Substitutions in a minibinder against a Chloroflexales histidine kinase

Target, a histidine kinase from Chloroflexales (possibly a single domain of it): MSFILIVDDNFDNRHIIGQMLSFSGFAVELASDAQTALDIARQRRPSLILMDLSMPGLDGWTATEYVKRDPHLHDVPVVAVSGHVTRNDIERAKRAGCNEFLPKPIDYEHLIKIAQRYTRKN

Starting binder, 88 residues: SREARIRRYKRKIERTKYEKKALLKGMYKYIMKAFAKELGIDPKEIEEKDLTPKQRRKLKKLLRQARDLKNDRIARYKRKLKEEEAKQ

This is the structural model for those sequences.
């Protein structure tokens, strides 16, 4: 069964996003840090990764690069989630391989449209 | 500095309050739109009184859970702010 992997060190963000995606019929898995997210993704390939960029330790830009370099994961869409929406942040996200950028505070209609777009078959 | 940390916590509190308000508003709008579809009602016309008891309970539960999570975050920042203010 396909699932969306939500990566955010902020407990409230992670759980609220997960609740709304679940309400909308998506299967979700939650990770509180990038290493846990990579471990989950390697074990069970997600259909979409929502990657918070501003995590302590291994950040979301670096984690995205790891996803895109992995032979099993490089085709998994990654959507960047960030409260910082500068031109430089967007360019960094694109260079790391992010498919789209979802600014905080999260617009739920936008989130669901993204989830529908990337979890439907290409 | 202590003063800088105090200003930082105050900003975090206000940002989280803003995020909470925006999030709950967006959740309400989206959930009501989804229920309108289930009921065959125009999303612009639906009201809470139109919801079944089950739908109303679901709406309240989702909003309450999100509200509680954000309130907990705000409370943590307020405690940290008070700790900094108490340091002479």
């Amino acid at each position: 069964m396909s699932f969306i992997l939500i990566v955010d060190d902020n407990f409230d963000n992670r759980h609220i996003i997960g609740q709304m995606l679940s309400f909308s019929g998506f299967a979700v898995e939650l990770a509180s840090d990038a290493q846990t997210a990579l471990d989950i993704a390697r074990q069970r390939r997600p259909s979409l990764i929502l990657m918070d960029l501003s995590m302590p330790g291994l950040d979301g830009w670096t984690a995205t690069e790891y996803v895109k370099r992995d032979p099993h994961l490089h085709d998994v869409p990654v959507v960047a989630v960030s409260g910082h929406v500068t031109r430089n942040d967007i360019e960094r996200a694109k260079r790391a391989g992010c498919n789209e950028f979802l600014p905080k505070p999260i617009d739920y209609e936008h989130l669901i449209k993204i989830a529908q777009r990337y979890t439907r078959k290409n | 500095s202590r003063e800088a940390r105090i200003r930082r916590y105050k900003r975090k509190i206000e940002r989280t309050k803003y995020e909470k308000k925006a999030l709950l508003k967006g959740m309400y709008k989206y959930i009501m739109k989804a229920f309108a579809k289930e009921l065959g009602i125009d999303p612009k016309e639906i009201e809470e009184k139109d919801l079944t008891p089950k739908q109303r309970r679901k709406l309240k539960k989702l909003l309450r859970q999100a509200r509680d999570l954000k309130n907990d975050r705000i409370a943590r920042y307020k405690r940290k702010l008070k700790e900094e203010e108490a340091k002479q």

The site on the target was mostly helical. Ile16, Met20, Phe23, Tyr108 and Ile112 formed a hydrophobic surface, accompanied by acidic Asp12 and Glu109 and polar Asn13 and Gln19. The binder met it with two helices, the first touching from Leu23 to Phe35 and the second from Lys58 to Arg73.

All structures and binding changes here were predicted, not measured. Each step was made on the best design so far, called the parent.

1. L62G+Q65Y, when placed in the parent, shifted predicted binding unfavorably. Binder Leu62 had rested against target Phe23, and binder Gln65 had hydrogen-bonded to target Gln19. The variant could not be placed reliably on the target. Glycine removes a hydrophobic side chain and tends to loosen helices, while tyrosine is a bulky stand-in for an amide, so either substitution could have been responsible.

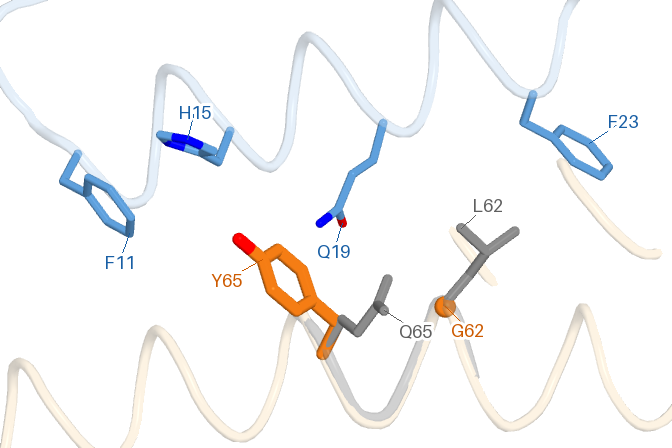
L62G+Q65Y overlaid on the parent's pose near target Gln19 and Phe23, with old side chains gray, new ones orange and target residues blue. Throughout, dashed lines are the polar contacts of just the one model drawn; the text counts only contacts that most of the models share.

2. Swapped into the parent, K70H impaired modelled binding. Lys70, on the binder's second helix, had made a salt bridge to target Asp12 and a hydrogen bond to target Asn13. No dependable complex emerged, but histidine is shorter and mostly neutral, so it probably could not replace that charge pair.

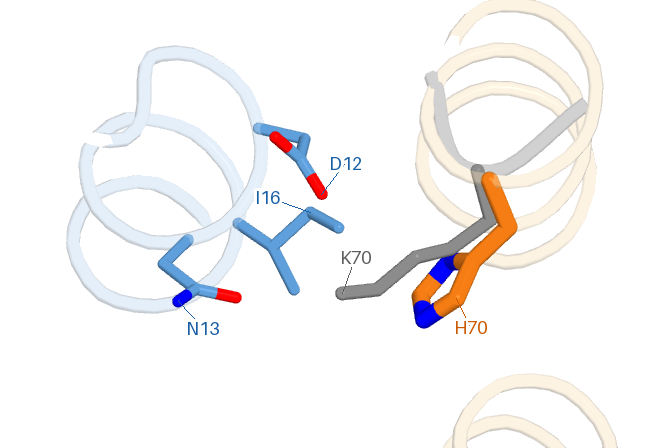
K70H on the parent's pose, beside target Asp12, Asn13 and Ile16.

3. Given L23R, the variant was expected to fall short of the parent in binding. Leu23, on the binder's first helix, had lain against target Ile16 and Tyr108. The arginine's position was uncertain, though a long, charged side chain plausibly suited those hydrophobic neighbors poorly.

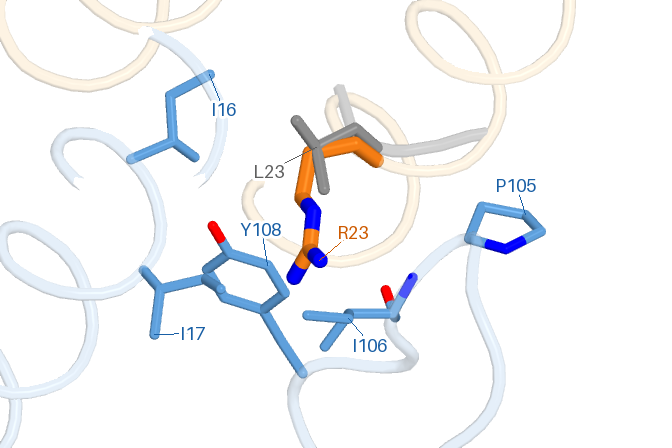
L23R on the parent's pose, near target Ile16, Pro105 and Tyr108.

4. Placing I31F+F35W in the parent moved computed binding in an unfavorable direction. Both binder residues had touched target Phe23, and Ile31 had also reached target Met20. Two larger side chains may have crowded the same ring, but without a trustworthy structure that remained a guess, and their effects could not be separated here.

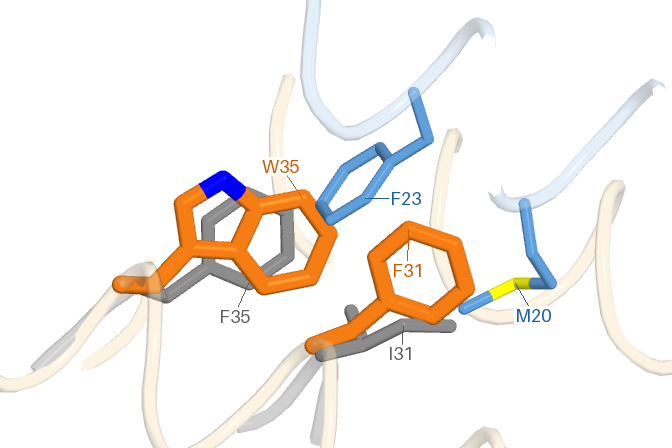
I31F+F35W on the parent's pose, with target Met20 and Phe23.

5. The A66F substitution weakened predicted binding. Binder Ala66 had met target Ile16 with just a methyl group, suggesting that the second helix ran close to the target there. The variant's binding mode was unresolved, and a phenyl ring may simply have needed too much room.

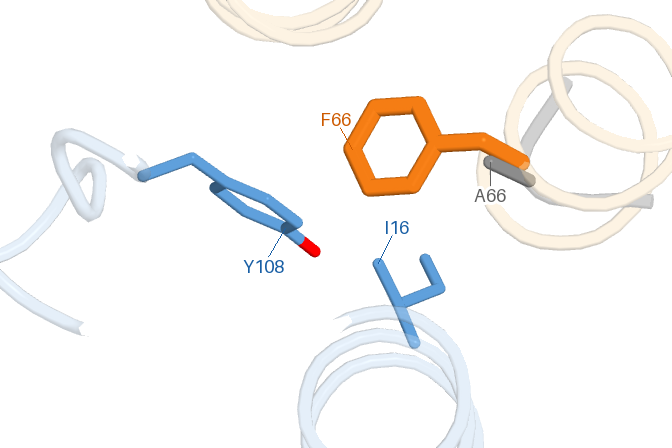
A66F on the parent's pose, near target Ile16 and Tyr108.

6. With K33R+A66L, the variant was expected to bind less well than the parent. Binder Lys33 had formed a salt bridge with target Glu109, and arginine kept the necessary charge. Leucine again added bulk beside target Ile16, making it the likelier culprit in light of step 5. However, the new contacts could not be established, and neither substitution was tried alone.

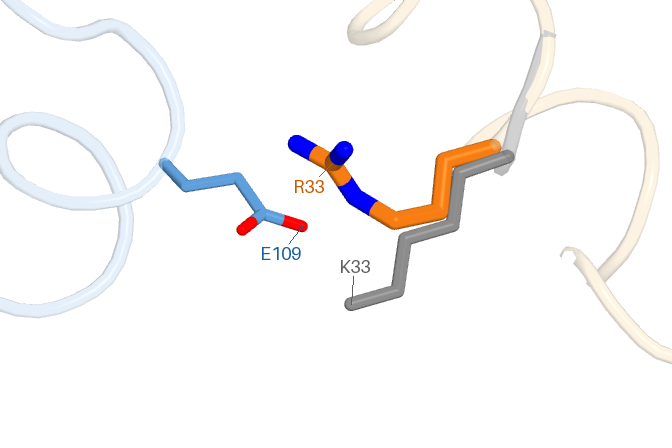
K33R on the parent's pose, beside target Glu109.

7. G26A, once in the parent, shifted modelled binding for the worse. Gly26, in the binder's first helix, had no persistent contact with the target, and the variant gave no reliable arrangement to inspect. Alanine usually stabilizes a helix, and the contacts did not explain this result.

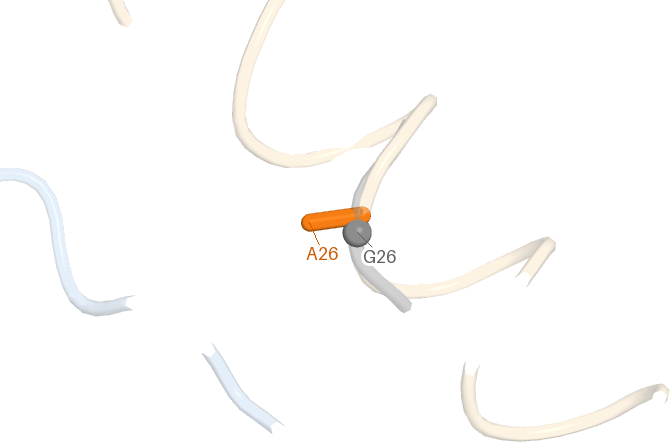
G26A on the parent's pose, with no target residue near enough to draw.

8. Swapping in L23K impaired predicted binding. It replaced the binder leucine that had touched target Ile16 and Tyr108, and the complex was again poorly defined. Together with L23R, this suggested that long, positively charged side chains were unwelcome at this position.

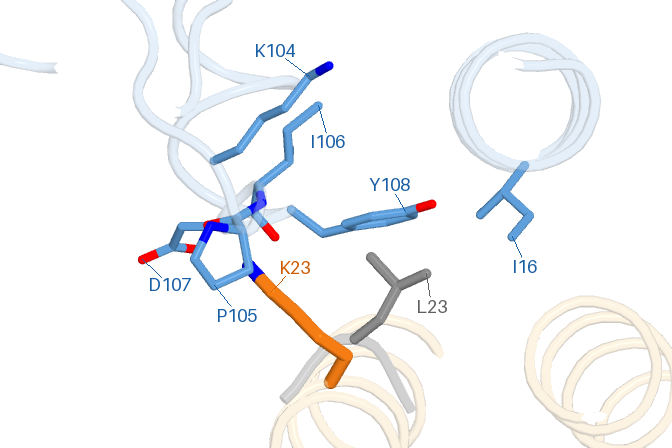
L23K on the parent's pose, near target Ile16, Lys104, Pro105 and Tyr108.

9. Given A34T, the variant was expected to surpass the parent in binding. Binder position 34, on the first helix, touched target Phe23 both before and after. Threonine is only modestly larger than alanine and may have covered the ring more fully without crowding it. A34T was carried forward in the new parent.

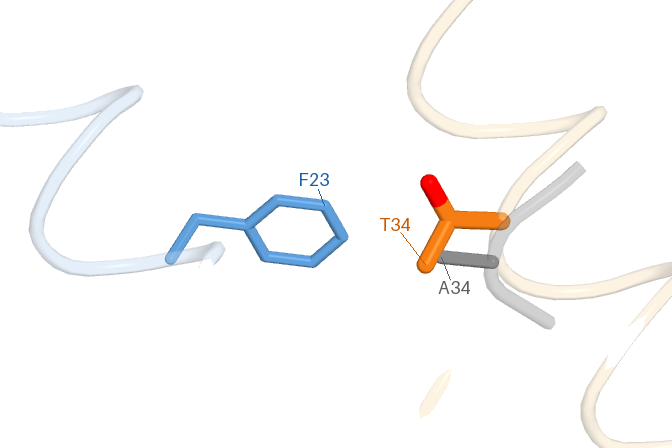
A34T beside target Phe23.

10. Y30F+A66K, placed in this parent, shifted predicted binding sharply downward. Binder Tyr30 had nestled among target Met20, Phe23, Tyr108, Glu109 and Ile112 and hydrogen-bonded to target Ser24. Phenylalanine dropped the hydroxyl, while lysine brought length and charge where binder Ala66 had met target Ile16. No credible complex was obtained, and either change could have contributed.

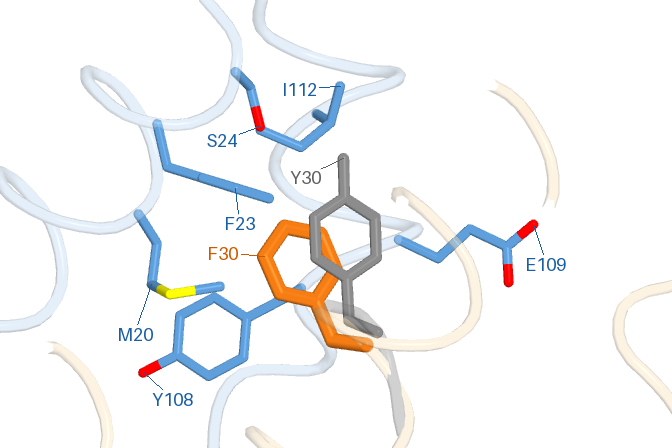
Y30F on the parent's pose, among target Met20, Phe23, Ser24 and Tyr108.

11. Swapped into the parent, I31L+K70Y severely impaired modelled binding. The binder shifted on the target. Its Leu31 lost the hold that isoleucine had on target Met20 and Phe23, and its Tyr70 lay against target Ile16, with the salt bridge to target Asp12 gone. Binder Gln65 picked up target Phe23, but binder Leu23 left target Ile16, and binder Tyr30 left target Met20 and Phe23. The disruption thus spread well beyond the two substitutions, though which one drove it was unclear.

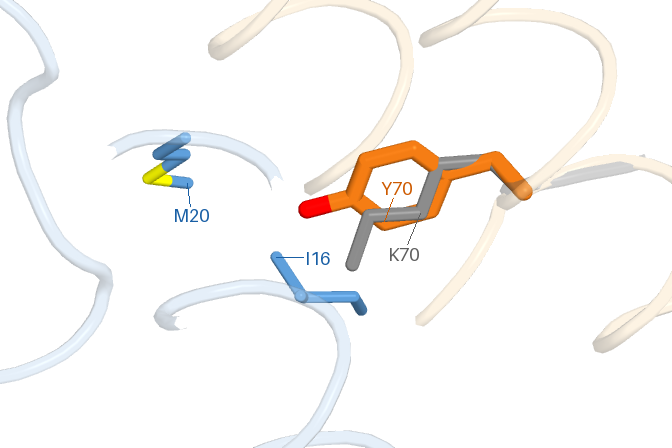
K70Y near target Ile16 and Met20, with the old binder overlaid on the new pose.

12. With Y30I+F35I, the variant was expected to fall far short of the parent in binding. Both binder rings had touched target Phe23, and Tyr30 had also spanned from target Met20 to Ile112. The new contacts were uncertain. Shorter, branched isoleucines probably could not cover the same surface, though the loss could not be assigned to either one.

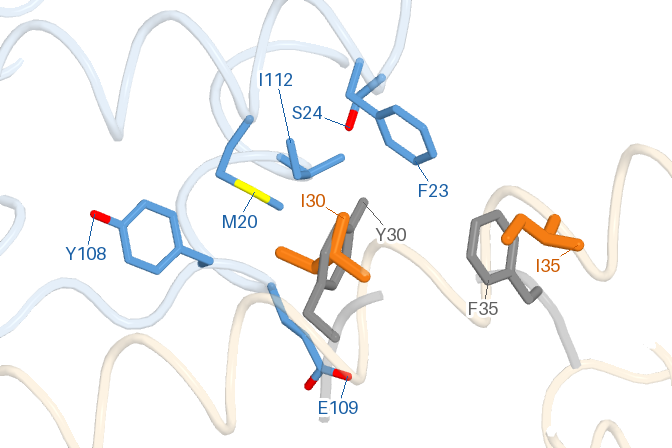
Y30I+F35I with target Met20, Phe23, Tyr108 and Ile112.

13. K58R, when placed in the parent, left predicted binding about where it was. Arginine leaned on target Phe23 as lysine had, presumably through a similar hydrocarbon stem. Binder Gln65 lost its hydrogen bond to target Gln19 with no evident net cost. The substitution was not kept.

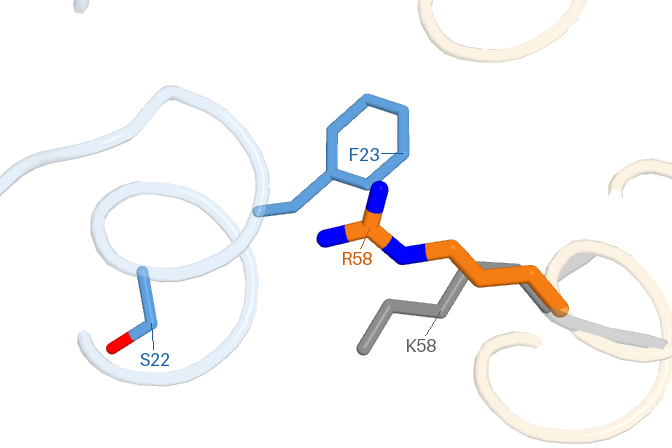
K58R beside target Ser22 and Phe23.

14. Introduced alone, I31F greatly weakened computed binding. Binder Ile31 had fitted against target Met20 and Phe23, and the variant found no well-defined placement. Here the loss belonged to one substitution. Since phenylalanine is also hydrophobic, shape probably mattered, a reading consistent with the paired changes in steps 4 and 11.

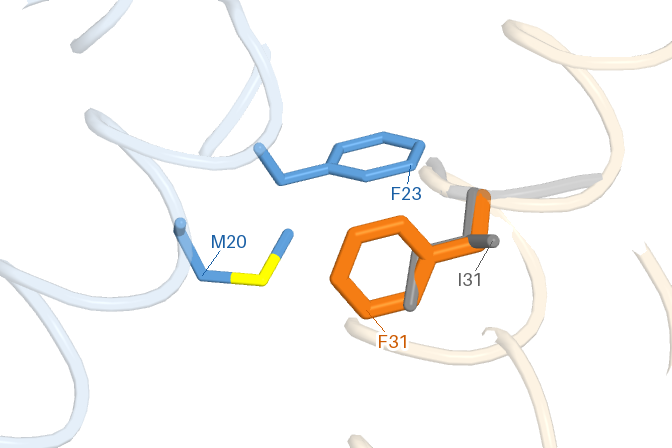
I31F on the parent's pose, with target Met20 and Phe23.

15. Given R73K, the variant was expected to bind far less well than the parent. Binder Arg73 had formed a salt bridge with target Asp12, and where the lysine would sit could not be determined. Positive charge alone was apparently insufficient, perhaps because arginine reaches farther and can offer a carboxylate paired hydrogen bonds.

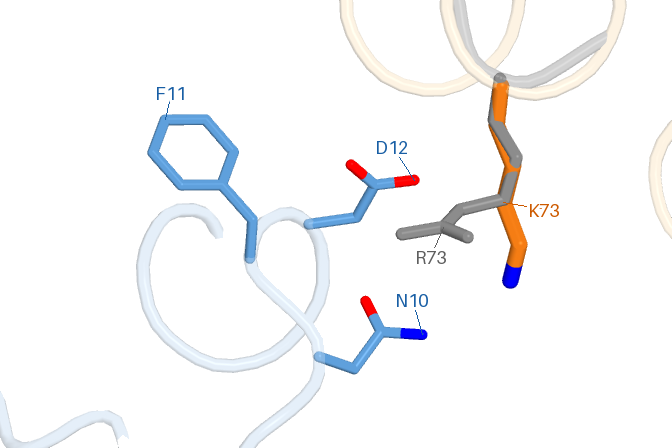
R73K on the parent's pose, near target Asn10, Phe11 and Asp12.

16. Putting L69S into the parent shifted modelled binding unfavorably. Binder Leu69 had covered target Phe11, Asp12 and Ile16, whereas serine made only a hydrogen bond to Asp12. That bond seemingly did not repay the lost hydrophobic contact, and serine is also a poorer helix former.

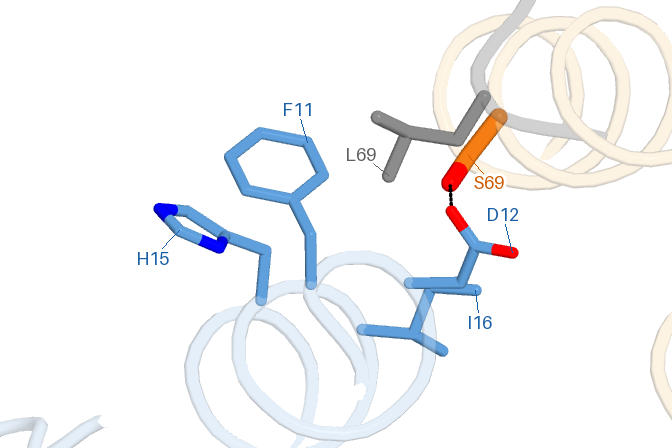
L69S among target Phe11, Asp12, His15 and Ile16.

17. Swapped into the parent, L23N+K58Q greatly boosted predicted binding. Binder Asn23 exchanged leucine's nonpolar contacts with target Ile16 and Tyr108 for a hydrogen bond to Tyr108, while binder Gln58 stayed against target Phe23. A short, neutral amide may have fitted position 23 where arginine and lysine had not, and removing a charge beside target Phe23 may also have helped. Neither substitution was tested alone, and both were kept.

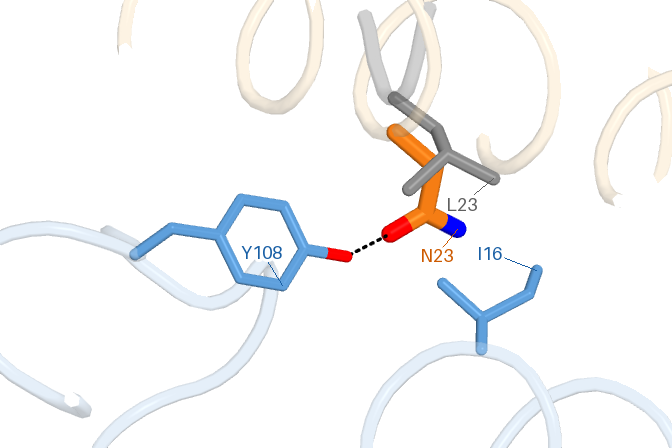
L23N beside target Ile16 and Tyr108.

The best design overall carried L23N+A34T+K58Q and was predicted to bind far better than the start. Its interface was modelled with confidence and also included binder Ala22 against target Pro105.

Final sequence: SREARIRRYKRKIERTKYEKKANLKGMYKYIMKTFAKELGIDPKEIEEKDLTPKQRRQLKKLLRQARDLKNDRIARYKRKLKEEEAKQ

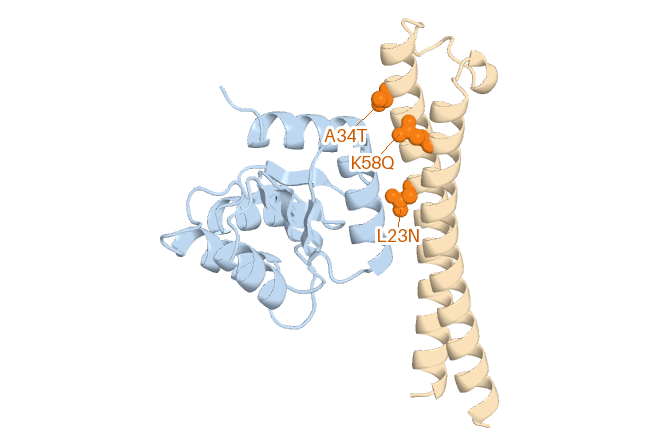
The whole final complex, with the target pale blue, the binder pale orange and the side chains of L23N+A34T+K58Q as orange spheres.

The predictions favored a closely fitted, largely hydrophobic surface around target Met20 and Phe23. Binder Tyr30 and Ile31 touched both, while binder Thr34, Phe35, Gln58 and Leu62 completed the surroundings of the Phe23 ring. The clearest evidence was for isoleucine over phenylalanine at 31 and threonine over alanine at 34. Toward target Ile16 and Phe11, the preferred binder residues were a small Ala66 and a hydrophobic Leu69.

Among polar contacts, the predictions favored binder Lys70 and especially Arg73 against target Asp12. The best design also paired binder Lys33 with target Glu109, binder Gln65 with target Gln19, and binder Asn23 with target Tyr108, although Asn23 was only assessed together with Gln58. They argued against long cationic side chains at binder position 23, alanine in place of Gly26, extra bulk at 31 or 66, serine at 69, and replacing the rings at 30 and 35 together with isoleucine.